Interviewer: The target is the flavin reductase RutF from Actinomycetes: MAIPPAEFTRAMARVPGPVTVVTTIDAAGQRWGFTASSFSSLSLSPPLVLICLDKAASTYEAFATTDRFMINVLRREQSAIALRFARSGVDRFADGDVVPLERGLPGIPEALVRVACSLHQVLDGGDHSILIGRVEATHVGDGAPLIYCDRGFQRLSEDAPQPLQGVGSGSEGRSLALFRSRR

The starting nanobody is: QWQLVESGGGLVQAGGSLRLSCTASGFTISTYSLGWYRQTAGNEREWVAAISEGGGARYADSVKGRFTISRDNAKNTVYLQMNSLKPEDTAVYYCAAKTAEGSFGSHPYDYWGQGTPVTVSS

Computed backbone of the complex, before any changes:
């Protein structure tokens, strides 16, 4: 039996994701950007990340043909920026809060993490494409991430993180992050 | 209040053409991205084509070169021109409209039509 669309989206809504704004600048100097929660690391060697790009989005052609882009991982205080880059029919860049940063790419100065990429590959994924970036530069700021879960913006707990080395005697490779990093 | 209504489906011989229409009521399509999907019984809906608010069009590989999506904002309507039809194109065709851009994972389309059946006989 084919999975009904509503069943699929109900399950995916429970899966938390980091909120990002993906930005680029084209050869004419026009800036483009969209909000996404599909960001993931992909590879250490070479250093690759991915993000999914909606084929119905007005930004599709700009990102499918660009040679470079920035992934701006947002802080928990930045939900207004996330909403602005998710809206149709507005000037997403009107607020002046996106400026040239690493490699001259449009970036958000107060983002939690910036990941400047050259385009590695665009793969077909049905109604989305997978945009794979080779990481050229990063900036890591202070703060806590903005999370998307249960169809809304969420925050991580303020409890101290539990260290991974406290997991079972001799169990060096058990974290999900460690497994994904060692692909 | 809102509605998307597909029309123009029917029975056509292989190699023939059909033009599907999808008209919105209760909202205006000018700020929406629009898409066409198709579905056969027991299978997932398959993406066919999409058109952005600015008019940029994208197609699945299986229909590229044969199908054309277009929009007429003044008539509040999106079209799918289907040429060189094959029996494999037999399906119920749905239009959909999406207001949010960006990928929040599998964020659903805001509006879906009820579907129009297309049968392509050999």
């Amino acid at each position: 039996m084919a999975i009904p669309p509503a069943e699929f989206t109900r399950a995916m809504a429970r899966v938390p994701g980091p909120v990002t704004v993906v930005t680029t600048i084209d050869a004419a100097g026009q800036r483009w950007g969209f909000t996404a929660s599909s960001f993931s690391s992909l590879s250490l060697s070479p250093p690759l990340v991915l993000i999914c790009l909606d084929k119905a989005a007005s930004t599709y052609e700009a990102f499918a043909t660009t040679d470079r882009f920035m992934i701006n991982v947002l802080r928990r205080e930045q939900s207004a920026i996330a909403l602005r880059f998710a809206r149709s029919g507005v000037d997403r860049f009107a607020d002046g809060d996106v400026v040239p940063l690493e490699r001259g790419l449009p970036g958000i100065p107060e983002a939690l993490v910036r990941v400047a990429c050259s385009l590695h590959q665009v793969l077909d994924g049905g109604d989305h494409s997978i945009l794979i970036g080779r990481v050229e530069a990063t900036h890591v700021g202070d703060g806590a991430p903005l999370i998307y879960c249960d169809r809304g913006f969420q925050r991580l707990s303020e409890d101290a993180p539990q260290p991974l080395q406290g997991v079972g005697s001799g169990s060096e490779g058990r974290s999900l992050a460690l497994f994904r990093s060692r692909r | 209040q809102w509605q998307l209504v597909e029309s123009g489906g029917g029975l056509v011989q292989a190699g023939g053409s059909l033009r599907l229409s999808c008209t919105a009521s209760g909202f205006t399509i000018s700020t929406y991205s629009l898409g066409w999907y198709r579905q056969t019984a027991g299978n997932e809906r398959e993406w066919v084509a999409a058109i952005s608010e600015g008019g940029g069009a994208r197609y699945a590989d299986s229909v590229k070169g044969r199908f054309t999506i277009s929009r007429d904002n003044a008539k509040n309507t999106v079209y799918l021109q289907m040429n060189s039809l094959k029996p494999e194109d037999t399906a119920v065709y749905y239009c959909a409209a999406k207001t949010a851009e960006g990928s929040f994972g599998s964020h659903p389309y805001d509006y879906w039509g009820q579907g129009t059946p297309v049968t392509v006989s050999s």

Where does it sit?

Designer: Every structure and outcome here is a model's prediction, plausible but untested. The nanobody's CDR1, CDR2 and framework gather around the target's Asp54 to Tyr60 stretch, while CDR3 reaches a patch formed by target Thr35, Ala86 and Tyr148.

Interviewer: What does G102M in CDR3 do?

Designer: Predicted affinity increases, and this design becomes the parent. Glycine has no lasting contact, whereas methionine lies against target Leu83 and Phe153, plausibly covering hydrophobic surface. Binder Arg58 also gains hydrogen bonds to the target backbone.

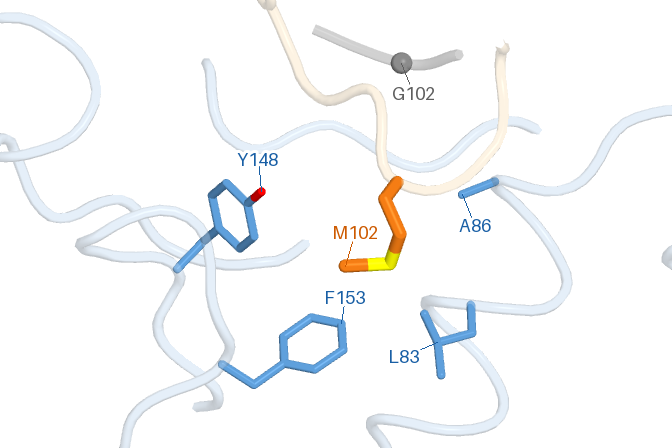
G102M beside target Leu83 and Phe153, with the old residue gray, the new one orange and the target blue. The close-ups each come from a single predicted structure, whose polar contacts are dashed; the description keeps to bonds found in a majority of the models.

Interviewer: And R58Y with S106L?

Designer: Predicted binding is far weaker. In the parent, Arg58 hydrogen-bonds to the backbone of target Lys55 and Ala57, while Ser106 has no steady partner. The variant cannot be placed reliably, so neither swap can be singled out.

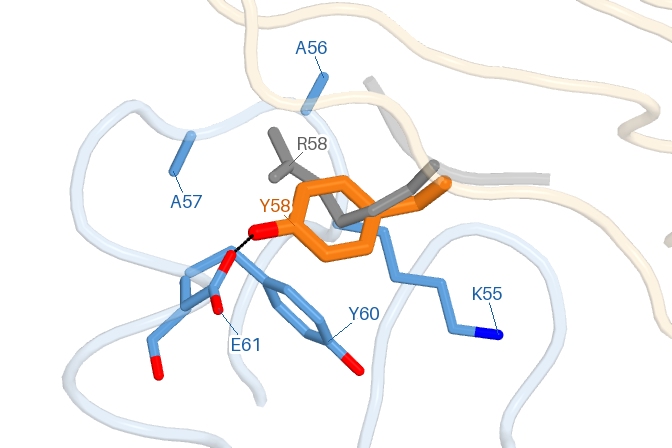
R58Y near target Lys55, Ala57 and Tyr60.

Interviewer: What about M102G with F104I?

Designer: It comes out far behind in the prediction, again without a dependable pose. The parent's Met102 and Phe104 both touch target Phe153, and shrinking them together may leave too little hydrophobic contact there.

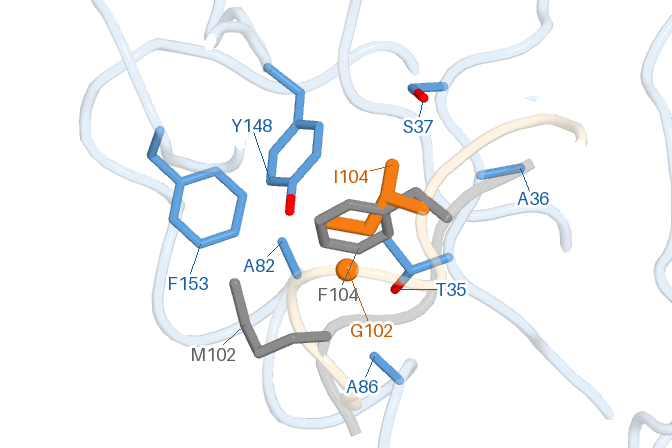
M102G and F104I near target Thr35, Tyr148 and Phe153.

Interviewer: How does A100L fare?

Designer: Predicted affinity decreases sharply. Alanine in this CDR3 position only brushes target Ala86 and Ser88. Leucine presses against Ala86, but binder Ser33 loses its hold on target Ala56, suggesting that the branched bulk disturbs the fit.

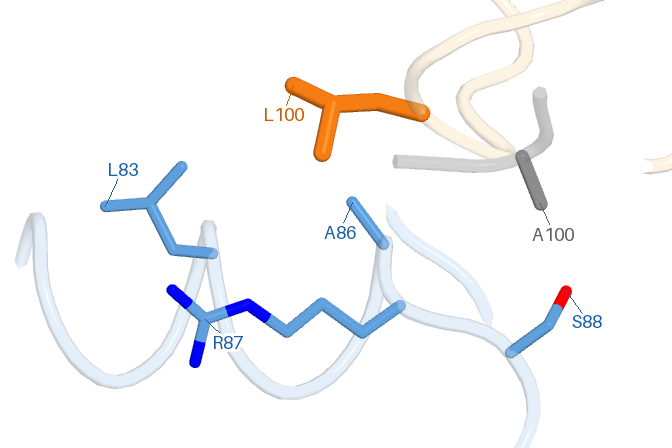
A100L beside target Ala86 and Ser88.

Interviewer: And R58N with F104I?

Designer: This design is predicted to bind more tightly, and both swaps carry forward. In CDR2, the shorter asparagine keeps a hydrogen bond to the target's Lys55 backbone and contact with its Tyr60. Isoleucine still meets target Thr35, Tyr148 and Phe153, so with Met102 present, an aromatic ring seems unnecessary. Binder Glu53 gains a hydrogen bond to target Ser88. Either swap could supply the benefit.

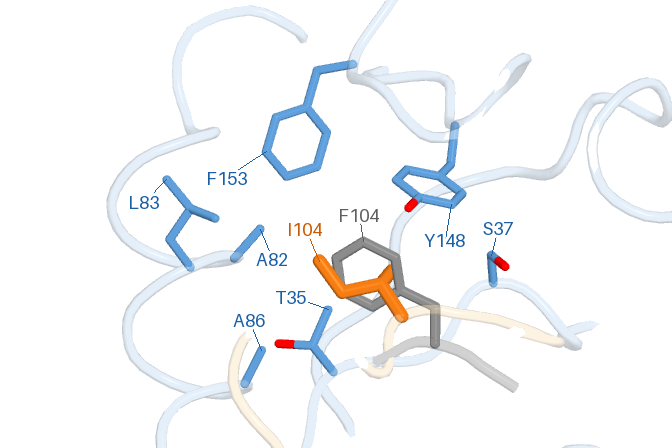
F104I among target Thr35, Tyr148 and Phe153.

Interviewer: What happens with A100L and I104M?

Designer: Predicted binding is much weaker. Leucine again meets target Ala86, while the flexible methionine abandons the target's Thr35, Tyr148 and Phe153 for Ser38. Leaving that patch probably hurts, although A100L is already costly alone.

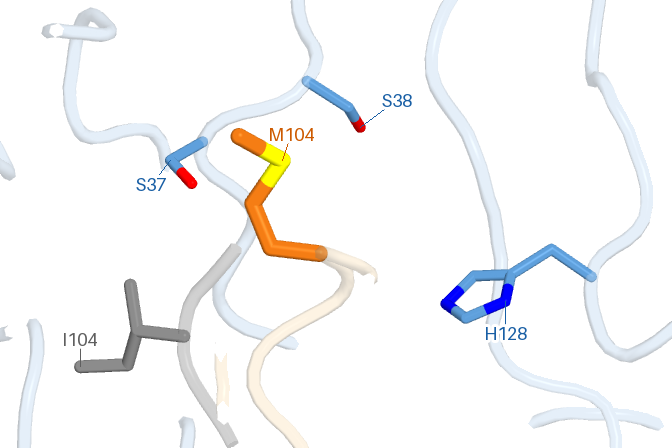
I104M near target Ser37, Ser38 and His128.

Interviewer: And S52R with K98N?

Designer: The pair falls far behind in the prediction, with no trustworthy pose. The parent's small Ser52 fits against target Ser58, and its Lys98 forms a salt bridge with target Asp54. Arginine may crowd the first site, and neutral asparagine cannot replace the charge at the second.

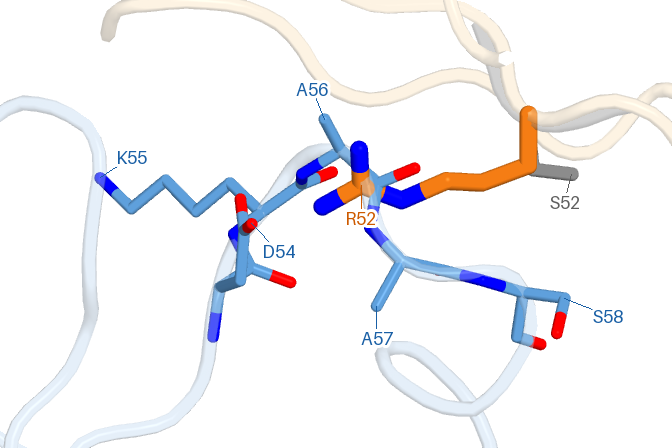
S52R beside the target stretch from Asp54 to Ser58.

Interviewer: What about T99S with P108G, both in CDR3?

Designer: Predicted affinity increases, making this the parent. Neither residue at 99 holds the target, and glycine only grazes target Thr9, where proline rests. Elsewhere, binder Ile104 gains hydrogen bonds through its backbone to target Ser37, and framework Arg45 meets target Pro5. A more flexible loop may settle better, though the swaps' contributions cannot be separated.

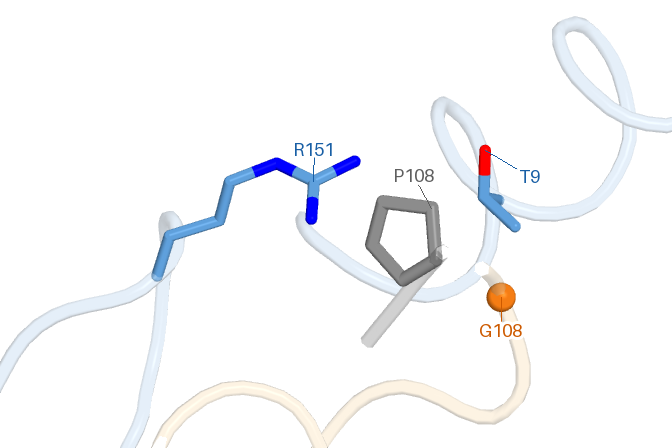
P108G near target Thr9 and Arg151.

Interviewer: And G108H at that same position?

Designer: It is predicted to bind more weakly. Histidine reaches target Arg151 and hydrogen-bonds to it, but neighbouring binder His107 loses its hydrogen bond and packing with target His128. The new contact apparently fails to repay that loss, or the loss of glycine's flexibility.

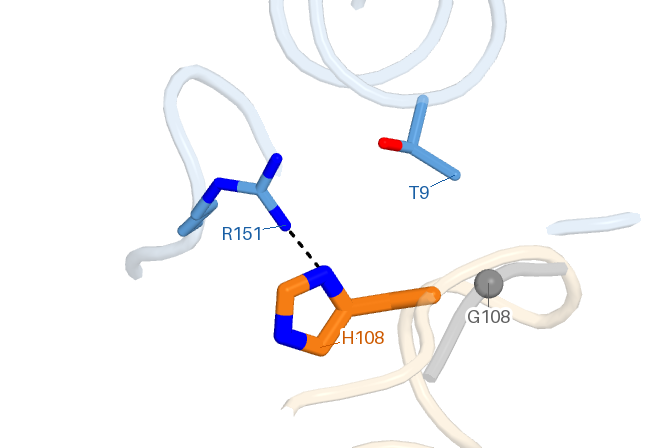
G108H near target Thr9 and Arg151.

Interviewer: How about E53V with M102S?

Designer: Predicted binding is about the same, so the parent stays. Valine gives up glutamate's hydrogen bonds to target Ser58 and Ser88. Met102 has no steady contact in this parent, nor does serine, so methionine may matter less in this version of the loop.

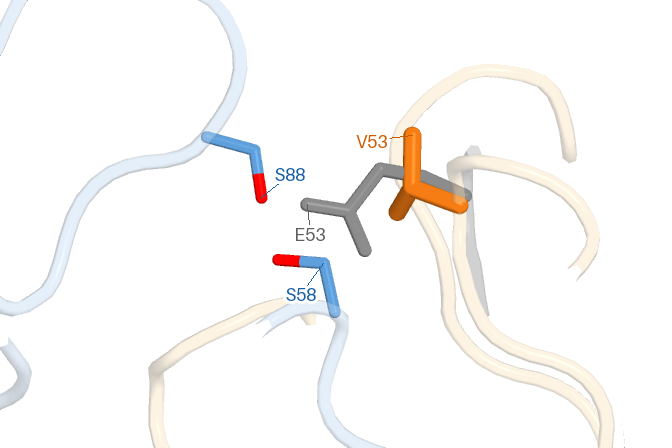
E53V beside target Ser58 and Ser88.

Interviewer: And E53V with A100E?

Designer: The prediction is essentially level, and neither swap is kept. Binder Glu100 adds a salt bridge to target Arg92 and a hydrogen bond to Ser88, perhaps offsetting the bonds lost at binder position 53. Unlike leucine, glutamate suits these polar neighbours, so size alone seems not to be the problem at 100.

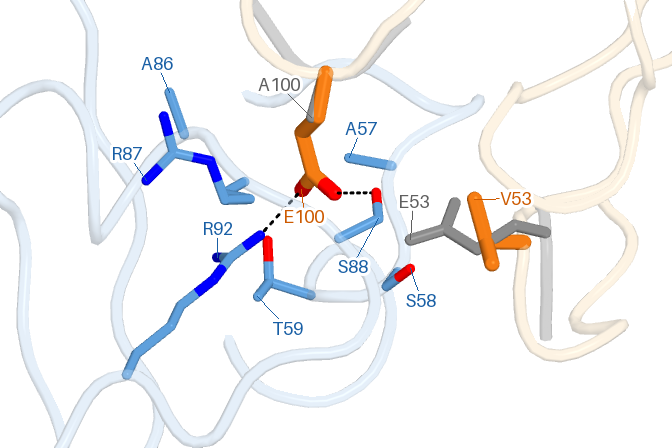
E53V and A100E near target Ser58, Ser88 and Arg92.

Interviewer: What do I104S and H107Y do?

Designer: Predicted affinity decreases greatly. Small, polar serine loses isoleucine's packing and its backbone bonds to target Ser37, while tyrosine leaves target His128 for Tyr148. The nanobody shifts, and its Met102 moves onto the vacated patch, apparently without compensating.

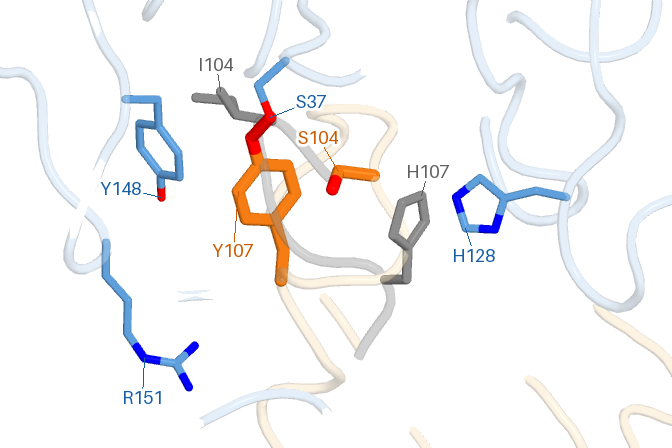
I104S and H107Y near target Ser37, His128 and Tyr148.

Interviewer: And I104T with D110I?

Designer: This design comes out behind in the prediction. Threonine is branched like isoleucine but smaller and more polar, and retains only target Tyr148. Binder His107 also loses target His128. Neither residue at 110 has a steady contact, so I104T is the likelier cause, though an indirect effect is possible.

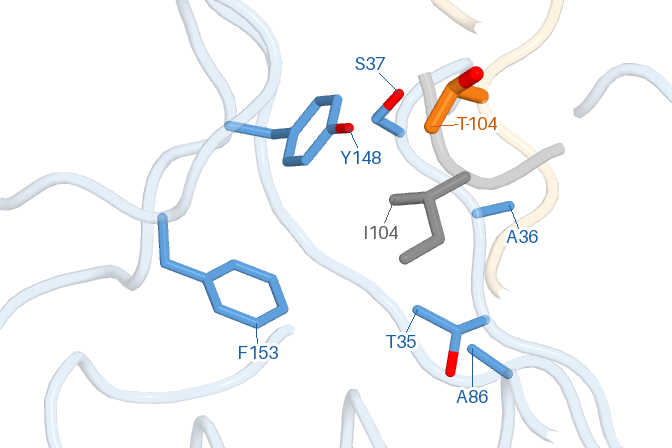
I104T among target Thr35, Ser37 and Tyr148.

Interviewer: What about S33A with A100E?

Designer: Predicted affinity hardly changes, and the parent stands. In CDR1, alanine still touches target Ala56 but lacks serine's hydroxyl to bond with its backbone. Binder Glu100 again pairs with target Arg92, while Glu53 loses its bond to target Ser58. Gains and losses may cancel, or each may be small.

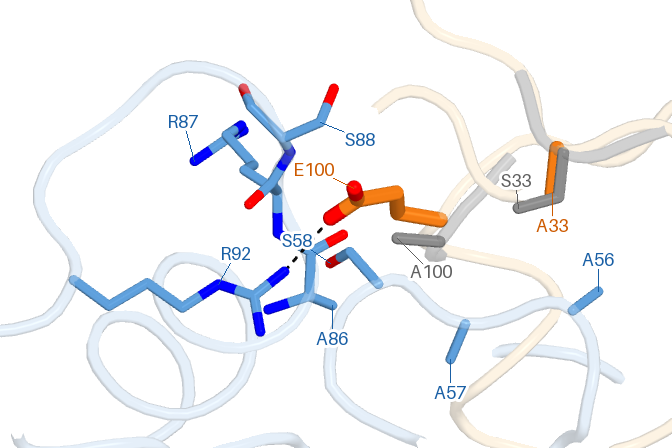
S33A and A100E near target Ala56 and Arg92.

Interviewer: And S33K with E53T?

Designer: Predicted binding is weaker. Lysine trades the hydrogen bond to target Ala56 for a salt bridge with Asp54, and threonine bonds to target Ser88 but not Ser58. Binder Glu101 and Ile104 lose their backbone bonds to target Ala86 and Ser37, which may outweigh the added charge pair.

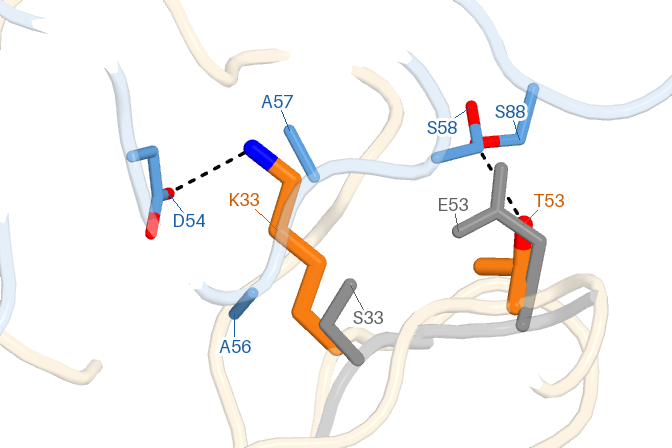
S33K and E53T near target Asp54, Ala56 and Ser88.

Interviewer: Which design leads overall?

Designer: The one carrying R58N, T99S, G102M, F104I and P108G, predicted to bind far more tightly than the start: QWQLVESGGGLVQAGGSLRLSCTASGFTISTYSLGWYRQTAGNEREWVAAISEGGGANYADSVKGRFTISRDNAKNTVYLQMNSLKPEDTAVYYCAAKSAEMSIGSHGYDYWGQGTPVTVSS

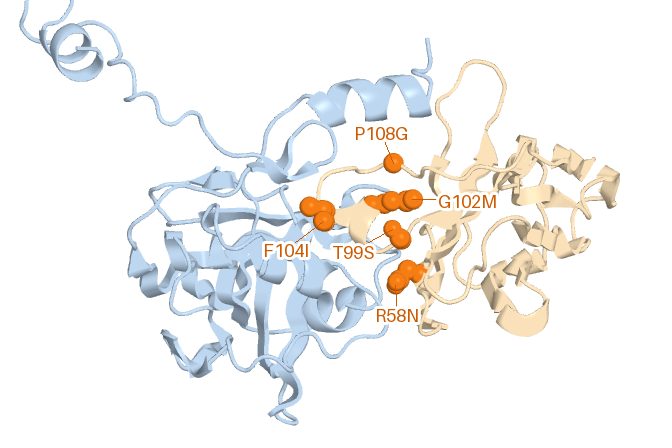
The final complex, with the target pale blue, the binder pale orange and side chains that differ from the start as orange spheres.

Interviewer: What does this target want from a binder?

Designer: The predictions favor a well-seated CDR3: hydrophobic Ile104 against target Thr35 and Tyr148 with its backbone bonded to Ser37, His107 on target His128, and positive Lys98 opposite target Asp54. They favor Ser99 with Gly108 in that loop, while Met102 helps initially and later seems replaceable. Along the target's Lys55 to Tyr60 stretch, compact residues suit binder positions 33 and 52, with a hydrogen-bond donor such as asparagine at 58.

They disfavor leucine at 100, and designs with a small polar residue at 104 or a long positive one at 33 or 52, though those come only in paired swaps. A new contact seems worth little when it displaces hydrogen bonds that already position the loops.